User: The target is bacteriophage antitermination protein Q from Salmonella enterica, possibly a single domain of it: HTYMNHMLICEYLWLQMHDRLRASRKRITDDMTGNLIALAGIMTWNAGQLMSGKENAEIFAPSYAAQEIGVSDKAWWKSYKKHWKFMYDKCAELDLNALEKLMKKI

The starting minibinder is: MSEKEVIIAGLKRILRPLFAGIKYYKIMIPEMMRDDDDDDDDDDDEILEQFIAIVEQHIKLRRELIGKVSAMIAELLEQQ

Computed backbone of the complex, before any changes:
């Protein structure tokens, strides 16, 4: 059940990223596509940790995410950090929506 | 455990992630703003504005929820 929720979040993040990459002036390589999918997976893990309510949840920092997908620091700053920020915003929106539902039930 | 004690314990479990979330999002503000002076990308400015708006809504809503849940706990304790 929890695994299925993570799959749905990751699919949502990738769909949101795909919409953002629409009509891009630059082509996206197969390597960059694979790296963005991996970033979506890492961000999904972070979202699951936040939604679990654990006080000391393990959260991947942006620098660790860059290291985990294997891109150079220069590539991270130039090509990936903005996409990481975008995915983070989308997870924060999902978390906010969950809070709004809780507020209505209380 | 009595019925009231079970309910209070459950309400306290709601409070922990609310406080943790406020702490987490406050820490993330400077991290998201760091090194953006070297950026010349208008997309980064839009993403940062959205982030700040989302975080402000999170903190506001979480504080409101903390207040509601804390009041529910206080009401239950006054019945003793």
């Amino acid at each position: 059940h929890t695994y299925m929720n993570h799959m749905l979040i990751c699919e949502y993040l990738w769909l949101q990223m795909h919409d953002r990459l629409r009509a891009s002036r630059k082509r996206i390589t197969d390597d960059m596509t694979g790296n963005l999918i991996a970033l979506a997976g890492i961000m999904t893990w972070n979202a699951g940790q936040l939604m679990s309510g654990k006080e000391n949840a393990e959260i991947f920092a942006p620098s660790y995410a860059a290291q985990e997908i294997g891109v150079s620091d220069k590539a991270w700053w130039k090509s990936y950090k903005k996409h990481w920020k975008f995915m983070y915003d989308k997870c924060a929106e999902l978390d906010l929506n969950a809070l709004e539902k809780l507020m209505k039930k209380i | 455990m009595s019925e009231k004690e079970v309910i209070i314990a459950g309400l306290k479990r709601i409070l922990r992630p609310l406080f943790a979330g406020i702490k987490y999002y406050k820490i993330m503000i400077p991290e998201m703003m760091r090194d953006d002076d070297d950026d010349d990308d208008d997309d980064d400015d839009e993403i940062l504005e959205q982030f700040i708006a989302i975080v402000e809504q999170h903190i506001k809503l979480r504080r409101e929820l903390i207040g509601k849940v804390s009041a529910m706990i206080a009401e239950l304790l006054e019945q003793q």

How does it sit on the target?

Reply: The model finds no reliable placement for this 80-residue binder, which has two helices joined by an aspartate-rich loop. All structures and binding effects here are computed from predicted complexes, not measured. Each trial mutates the binder and is compared with the parent sequence, the best design up to that point.

User: What does Y24V/D35Q/K68N do?

Reply: It is predicted to impair binding. It shrinks an aromatic residue in the first helix and removes charges from the loop and second helix. Neither version docks convincingly, so contacts cannot explain the loss, and the starting design remains the parent sequence.

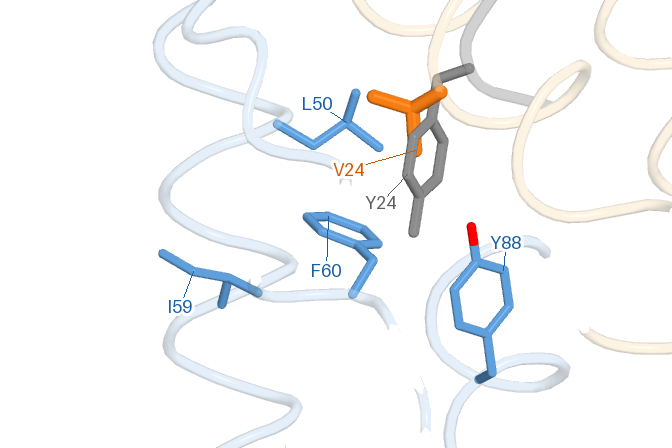
Y24V near target L50, I59, F60 and Y88, with the old side chain gray, the new one orange and target residues blue. Only one of the repeated predictions is pictured each time, with dashes for its possible hydrogen bonds; a bond that most other predictions lack is treated as absent in the text.

User: And P17K/Q50S?

Reply: This is a large predicted gain, and a defined pose appears. K17, in the first helix, rests against target S52 and G53, while S50, in the second, hydrogen-bonds to target D89. Removing proline may steady the helix, and serine may suit a close approach to the carboxylate, but their contributions cannot be separated. Both enter the parent sequence.

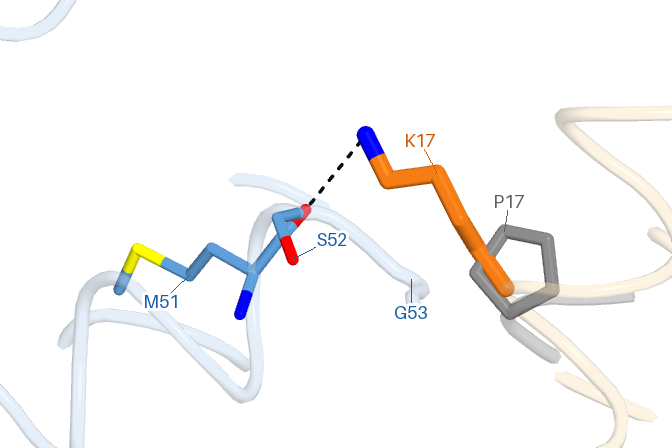
P17K beside target M51, S52 and G53.

User: What about A20Q in the first helix?

Reply: The modelled interface deteriorates sharply, so A20 stays. Alanine has no stable target contact, and glutamine only grazes the target loop at G53, K54 and E55. Binder I54 also picks up target L96. These changes do not account for so large a loss.

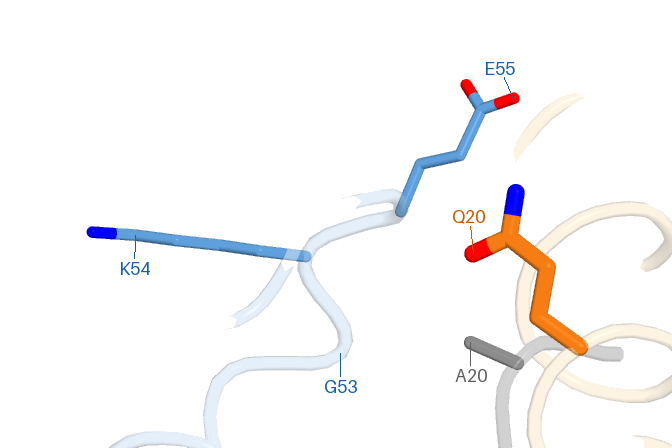
A20Q beside target G53, K54 and E55.

User: Suppose it comes as G10A/A20Q/H58A?

Reply: Predicted binding is about unchanged, and the parent sequence stands. Position 10 stays off the interface, and Q20 meets target G53. In the second helix, H58 hydrogen-bonds to the backbone of target A92 and L96 and packs against D95, L96 and L99, whereas alanine only skims those last three. Binder Y25 and I54 gain packing, but Y24 loses target Y88 and K17 loses G53. G10A, H58A or both apparently offset the cost of A20Q.

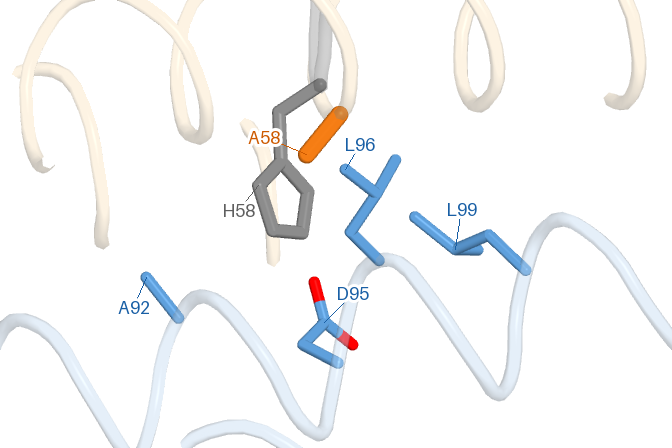
H58A opposite target A92, D95, L96 and L99.

User: How does I59T in the second helix fare?

Reply: It is predicted to weaken binding and is dropped. Neither residue holds a target contact, yet binder Y24 loses its hydrogen bond to target Y88. The isoleucine may help position the binder's own helices.

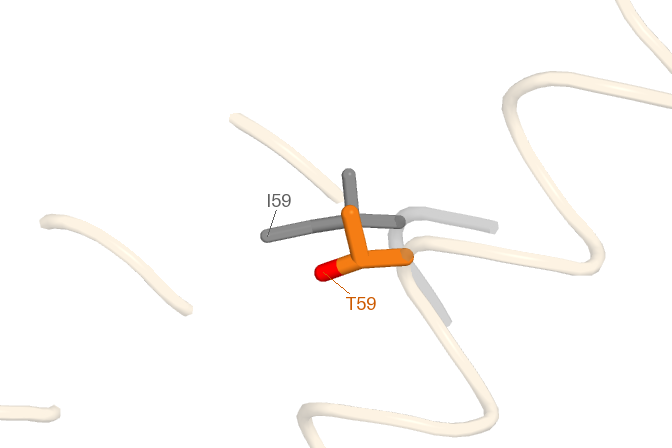
I59T, with no target residue near enough to be drawn.

User: What happens with D41S/I47N/L61P?

Reply: The variant is far less likely to bind, by the model, and is discarded, having no dependable pose. In the parent sequence, loop residue D41 forms a salt bridge with target K82. On the second helix, I47 packs against target K85 and F86, and L61 against L99, E100 and M103. Losing the charge, losing the nonpolar packing or putting proline in a helix could each contribute.

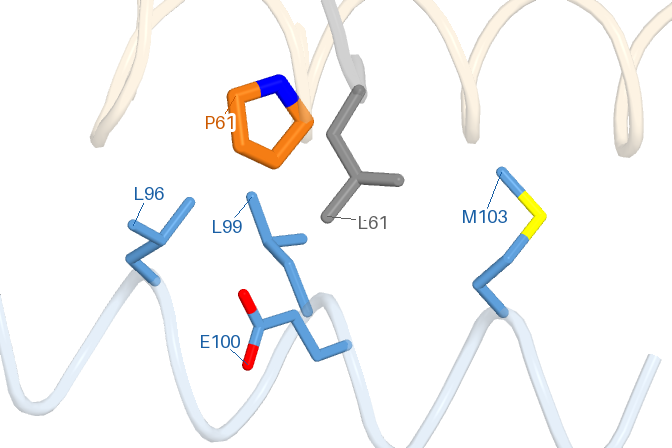
L61P, with the variant laid onto the earlier pose, near target L96, L99, E100 and M103.

User: And Y25W in the first helix?

Reply: It brings a large predicted loss, so Y25 stays. The tyrosine lies against target A92 and hydrogen-bonds to D95, but with tryptophan the placement becomes uncertain. The larger ring may not fit among its present neighbours.

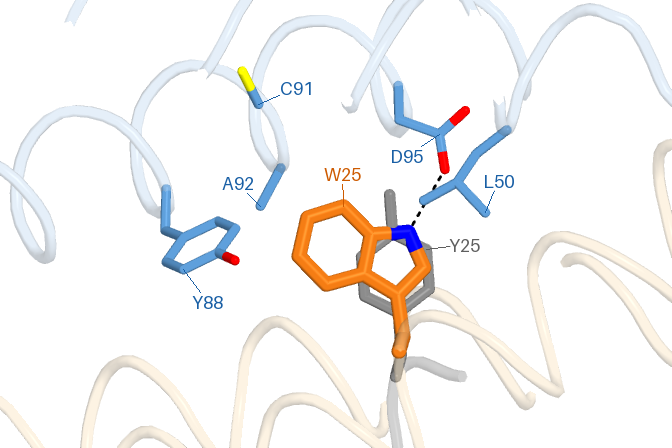
Y25W near target L50, Y88, C91, A92 and D95.

User: What does I54T do in the second helix?

Reply: It is predicted to impair binding severely and is not kept. Isoleucine packs against target A92 and E93, and threonine against A92 and L96. Contact persists, but a smaller, more polar side chain probably covers this part of the target helix less well.

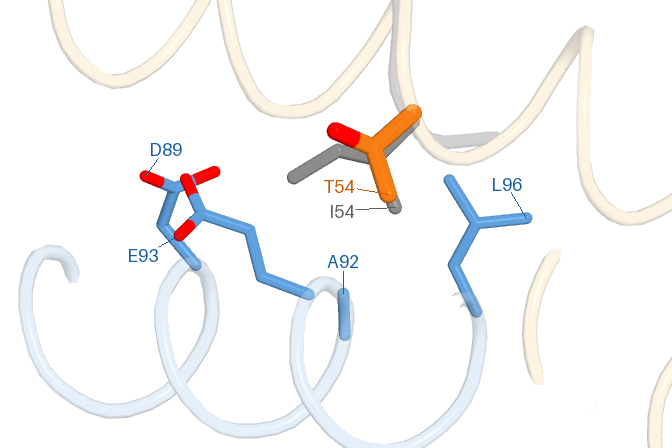
I54T facing target D89, A92, E93 and L96.

User: What about M32E, late in the first helix?

Reply: The modelled interface deteriorates drastically, leaving no trustworthy pose, and M32 stays. Methionine packs against target K85 and Y88, and its backbone hydrogen-bonds to K85. Although a lysine might seem to invite glutamate, this spot appears to favor nonpolar contact with the lysine's chain and the tyrosine ring.

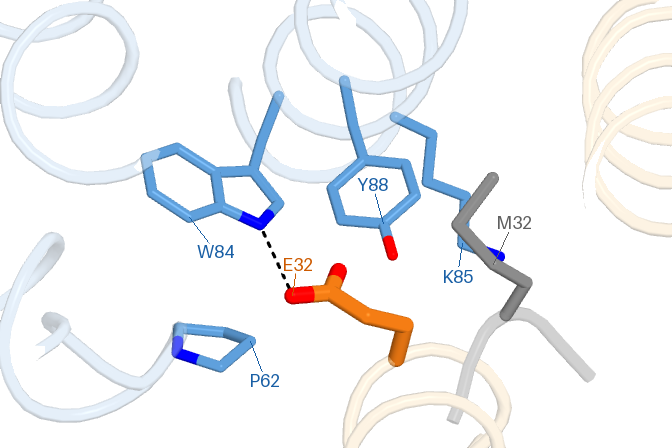
M32E near target P62, W84, K85 and Y88.

User: And E31M/M32E, which swaps the two residues?

Reply: That is also a large predicted loss, again without a settled pose, and it is dropped. E31 has no lasting target contact, so a methionine there seems poorly placed to replace M32 against target K85 and Y88, even though the overall charge is preserved.

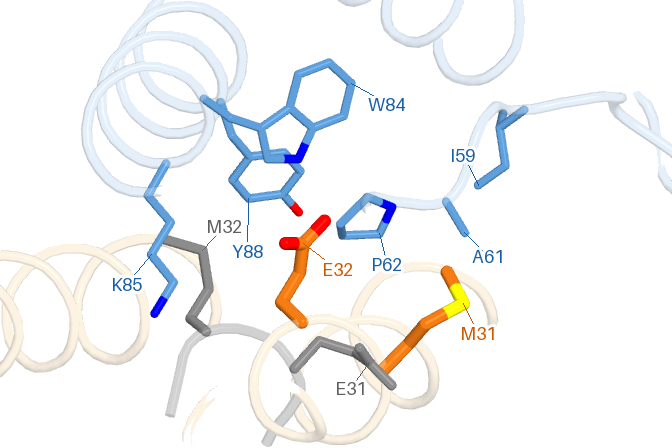
E31M/M32E near target I59, P62, W84, K85 and Y88.

User: What comes of A20Q/Y24N/Y25W?

Reply: Together they are predicted to strengthen binding, and all three join the parent sequence. Q20 now lies against target G53, K54 and E55. Y24 gives up packing on target I59 and Y88 and its hydrogen bond to Y88, while N24 keeps contact with L50 and hydrogen-bonds to its backbone. W25 retains the tyrosine's contact with target A92 and hydrogen bond to D95, and adds packing on L50, M51, C91 and D95. Binder M28 also reaches target L50, and I54 reaches L96.

Since A20Q and Y25W are each large predicted losses alone, context matters. Plausibly the smaller residue at 24 makes room for tryptophan, though no trial isolates it.

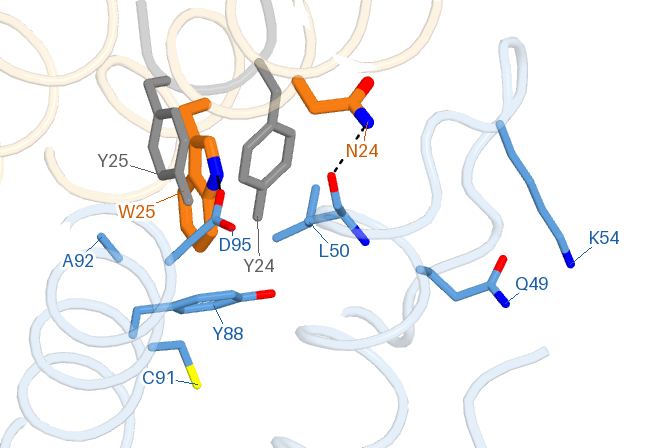
Y24N and Y25W among target L50, K54, Y88, C91, A92 and D95.

User: How does D35S/I54N compare with that?

Reply: It is predicted to weaken binding greatly, and neither mutation is kept. Loop residue D35 rests on target K81 and hydrogen-bonds to it through the backbone, while serine has no steady contact. N54 trades packing on target A92, E93 and L96 for a hydrogen bond to D89, and binder L61 slips from target M103 to L96. This fits the threonine result at 54, though D35S may share the blame.

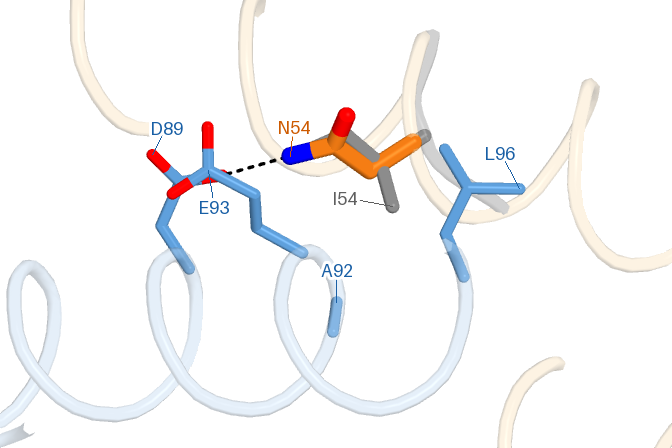
I54N facing target D89, A92, E93 and L96.

User: What about M28A in the first helix?

Reply: The design becomes much less likely to bind, by the model, so M28 stays. Methionine spans target L50 and Y88, while alanine hardly reaches Y88. Binder W25 loses target C91, M32 loses its hydrogen bond to K85, and L61 loses M103. New polar links, binder D36 to target K85 and H58 to D95, seem unable to compensate for the missing nonpolar bulk.

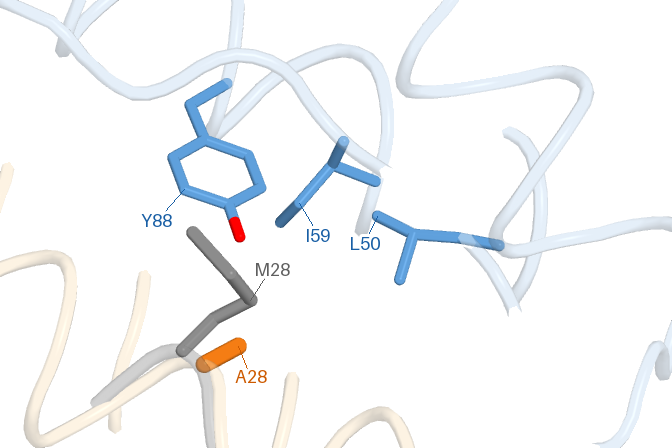
M28A near target L50, I59 and Y88.

User: And Q20D/D35S/I47F?

Reply: The predicted loss is large, with no credible pose, and the set is discarded. The parent sequence has Q20 on target G53, K54 and E55, D35 on K81, and I47 on K85 and F86. Aspartate might be repelled by target E55, serine removes a charge near K81, and phenylalanine might be too bulky, but no single cause can be assigned.

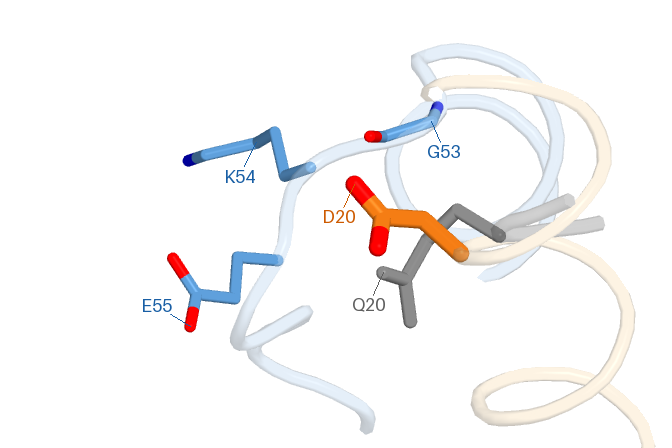
Q20D near target G53, K54 and E55.

User: What does N24D/D43E/L65I do?

Reply: The modelled interface deteriorates, so the parent sequence is unchanged. D24 lacks asparagine's hydrogen bond to the target L50 backbone, and binder M28 loses L50 too. In the second helix, E43 forms a salt bridge with target R20, which D43 only brushes, and I65 meets the same target residues as leucine: L99, L102, M103 and I106. Aspartate's inability to donate a side-chain hydrogen bond is a plausible, unisolated cause.

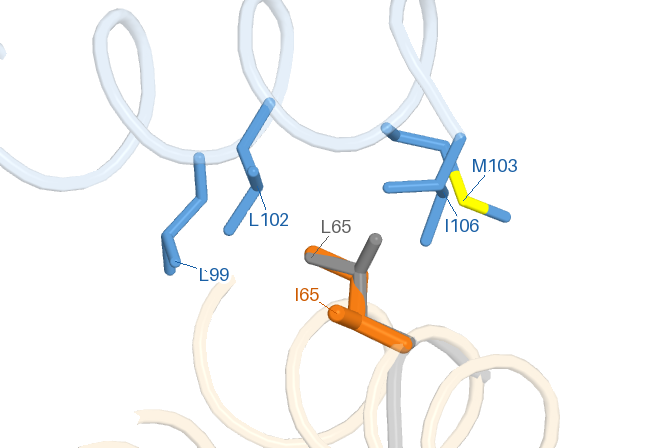
L65I against target L99, L102, M103 and I106.

User: What about P30D/D36Q/D37K?

Reply: It is predicted to impair binding markedly and is dropped. Positions 30, in the first helix, and 37, in the loop, have no stable target contact before or after, and 36 only grazes target K85. Elsewhere, binder M32 loses its hydrogen bond to K85, I54 loses L96, and H58 trades a hydrogen bond to A92 for one to D95. A less acidic loop may suit the nearby target lysines poorly, or replacing proline may reshape the helix.

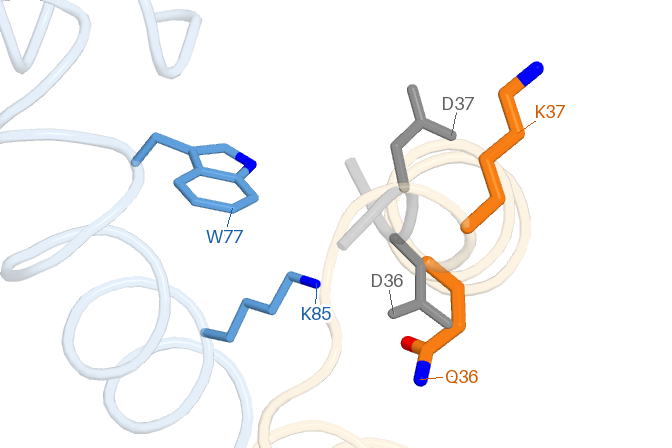
D36Q and D37K near target W77 and K85.

User: And H58A by itself?

Reply: It is predicted to improve binding and enters the parent sequence. Histidine's hydrogen bonds to the target backbone at A92 and L96 vanish, as does its packing on D95 and L99, leaving alanine against L96. Meanwhile binder L61 gains target L96, W25 hydrogen-bonds to the L50 backbone, and N24 switches from that backbone to K54's. The smaller residue may let the helices settle better, which would also fit its possible offsetting role in G10A/A20Q/H58A.

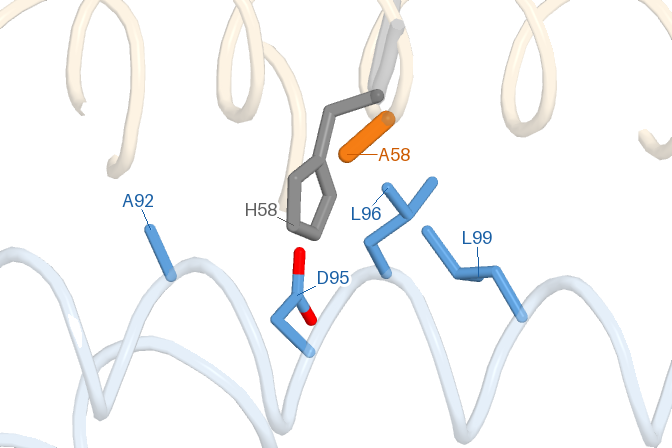
H58A facing target A92, D95, L96 and L99.

User: How does K17S/D35Y/F51I fare?

Reply: It is a predicted loss and is not carried forward. Position 17 only skims target S52 and G53 either way. D35 packs on target W77 and K81, while Y35 leaves K81, lies against P62, S63, D73, W76 and W77, and hydrogen-bonds to D73. In the second helix, F51 packs on target Y88 and A92 with a backbone hydrogen bond to D89; I51 touches K85, Y88 and D89 but lacks that bond and A92. Binder D36 gains a salt bridge to target K81, and E64 loses M103. Wider contact need not help, though the responsible mutation is unclear.

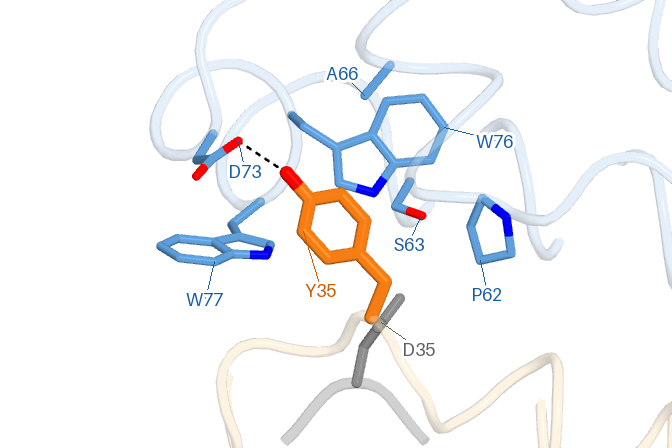
D35Y near target P62, S63, D73, W76 and W77, with the old binder laid onto the new pose.

User: Which design is best overall?

Reply: The one carrying P17K/A20Q/Y24N/Y25W/Q50S/H58A, a large predicted gain over the start, with a confidently modelled interface: MSEKEVIIAGLKRILRKLFQGIKNWKIMIPEMMRDDDDDDDDDDDEILESFIAIVEQAIKLRRELIGKVSAMIAELLEQQ

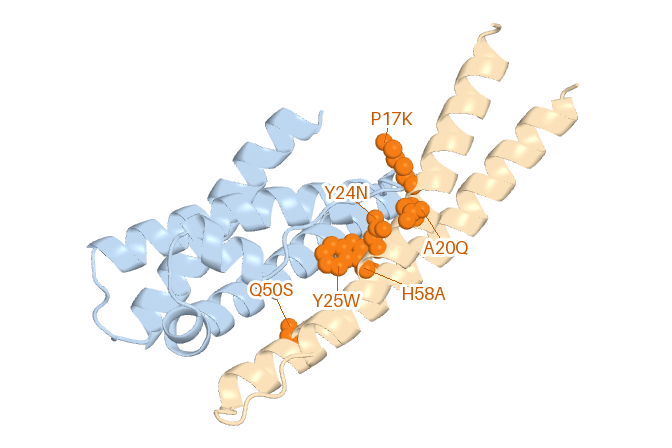
The final complex, with the target pale blue, the binder pale orange and side chains that differ from the start as orange spheres.

User: What does this target want from a binder?

Reply: The predictions favor nonpolar coverage of the target helix from K85 to I106, together with L50. On the binder's first helix, that means W25 against target L50, C91, A92 and D95, and long nonpolar side chains at 28 and 32 around Y88. Tryptophan is favored only in company, here with Q20 and N24 along the target loop near K54.

On the second helix, the preferred design puts I47 on target K85 and F86, F51 on Y88 and A92, I54 on A92, E93 and L96, a small alanine at 58, and L61 and L65 along L96 to M103. Polar links complete it: binder S50 to target D89, R62 to D95, and D37 in the acidic loop to K81. Several of these positions are never varied alone, so their individual importance is less certain.

The predictions argue against polar replacements at 54, glutamate at 32, alanine at 28 and threonine at 59. More tentatively, they disfavor proline at 17 or 61, aspartate at 20 or 24, and removing negative charge from the loop.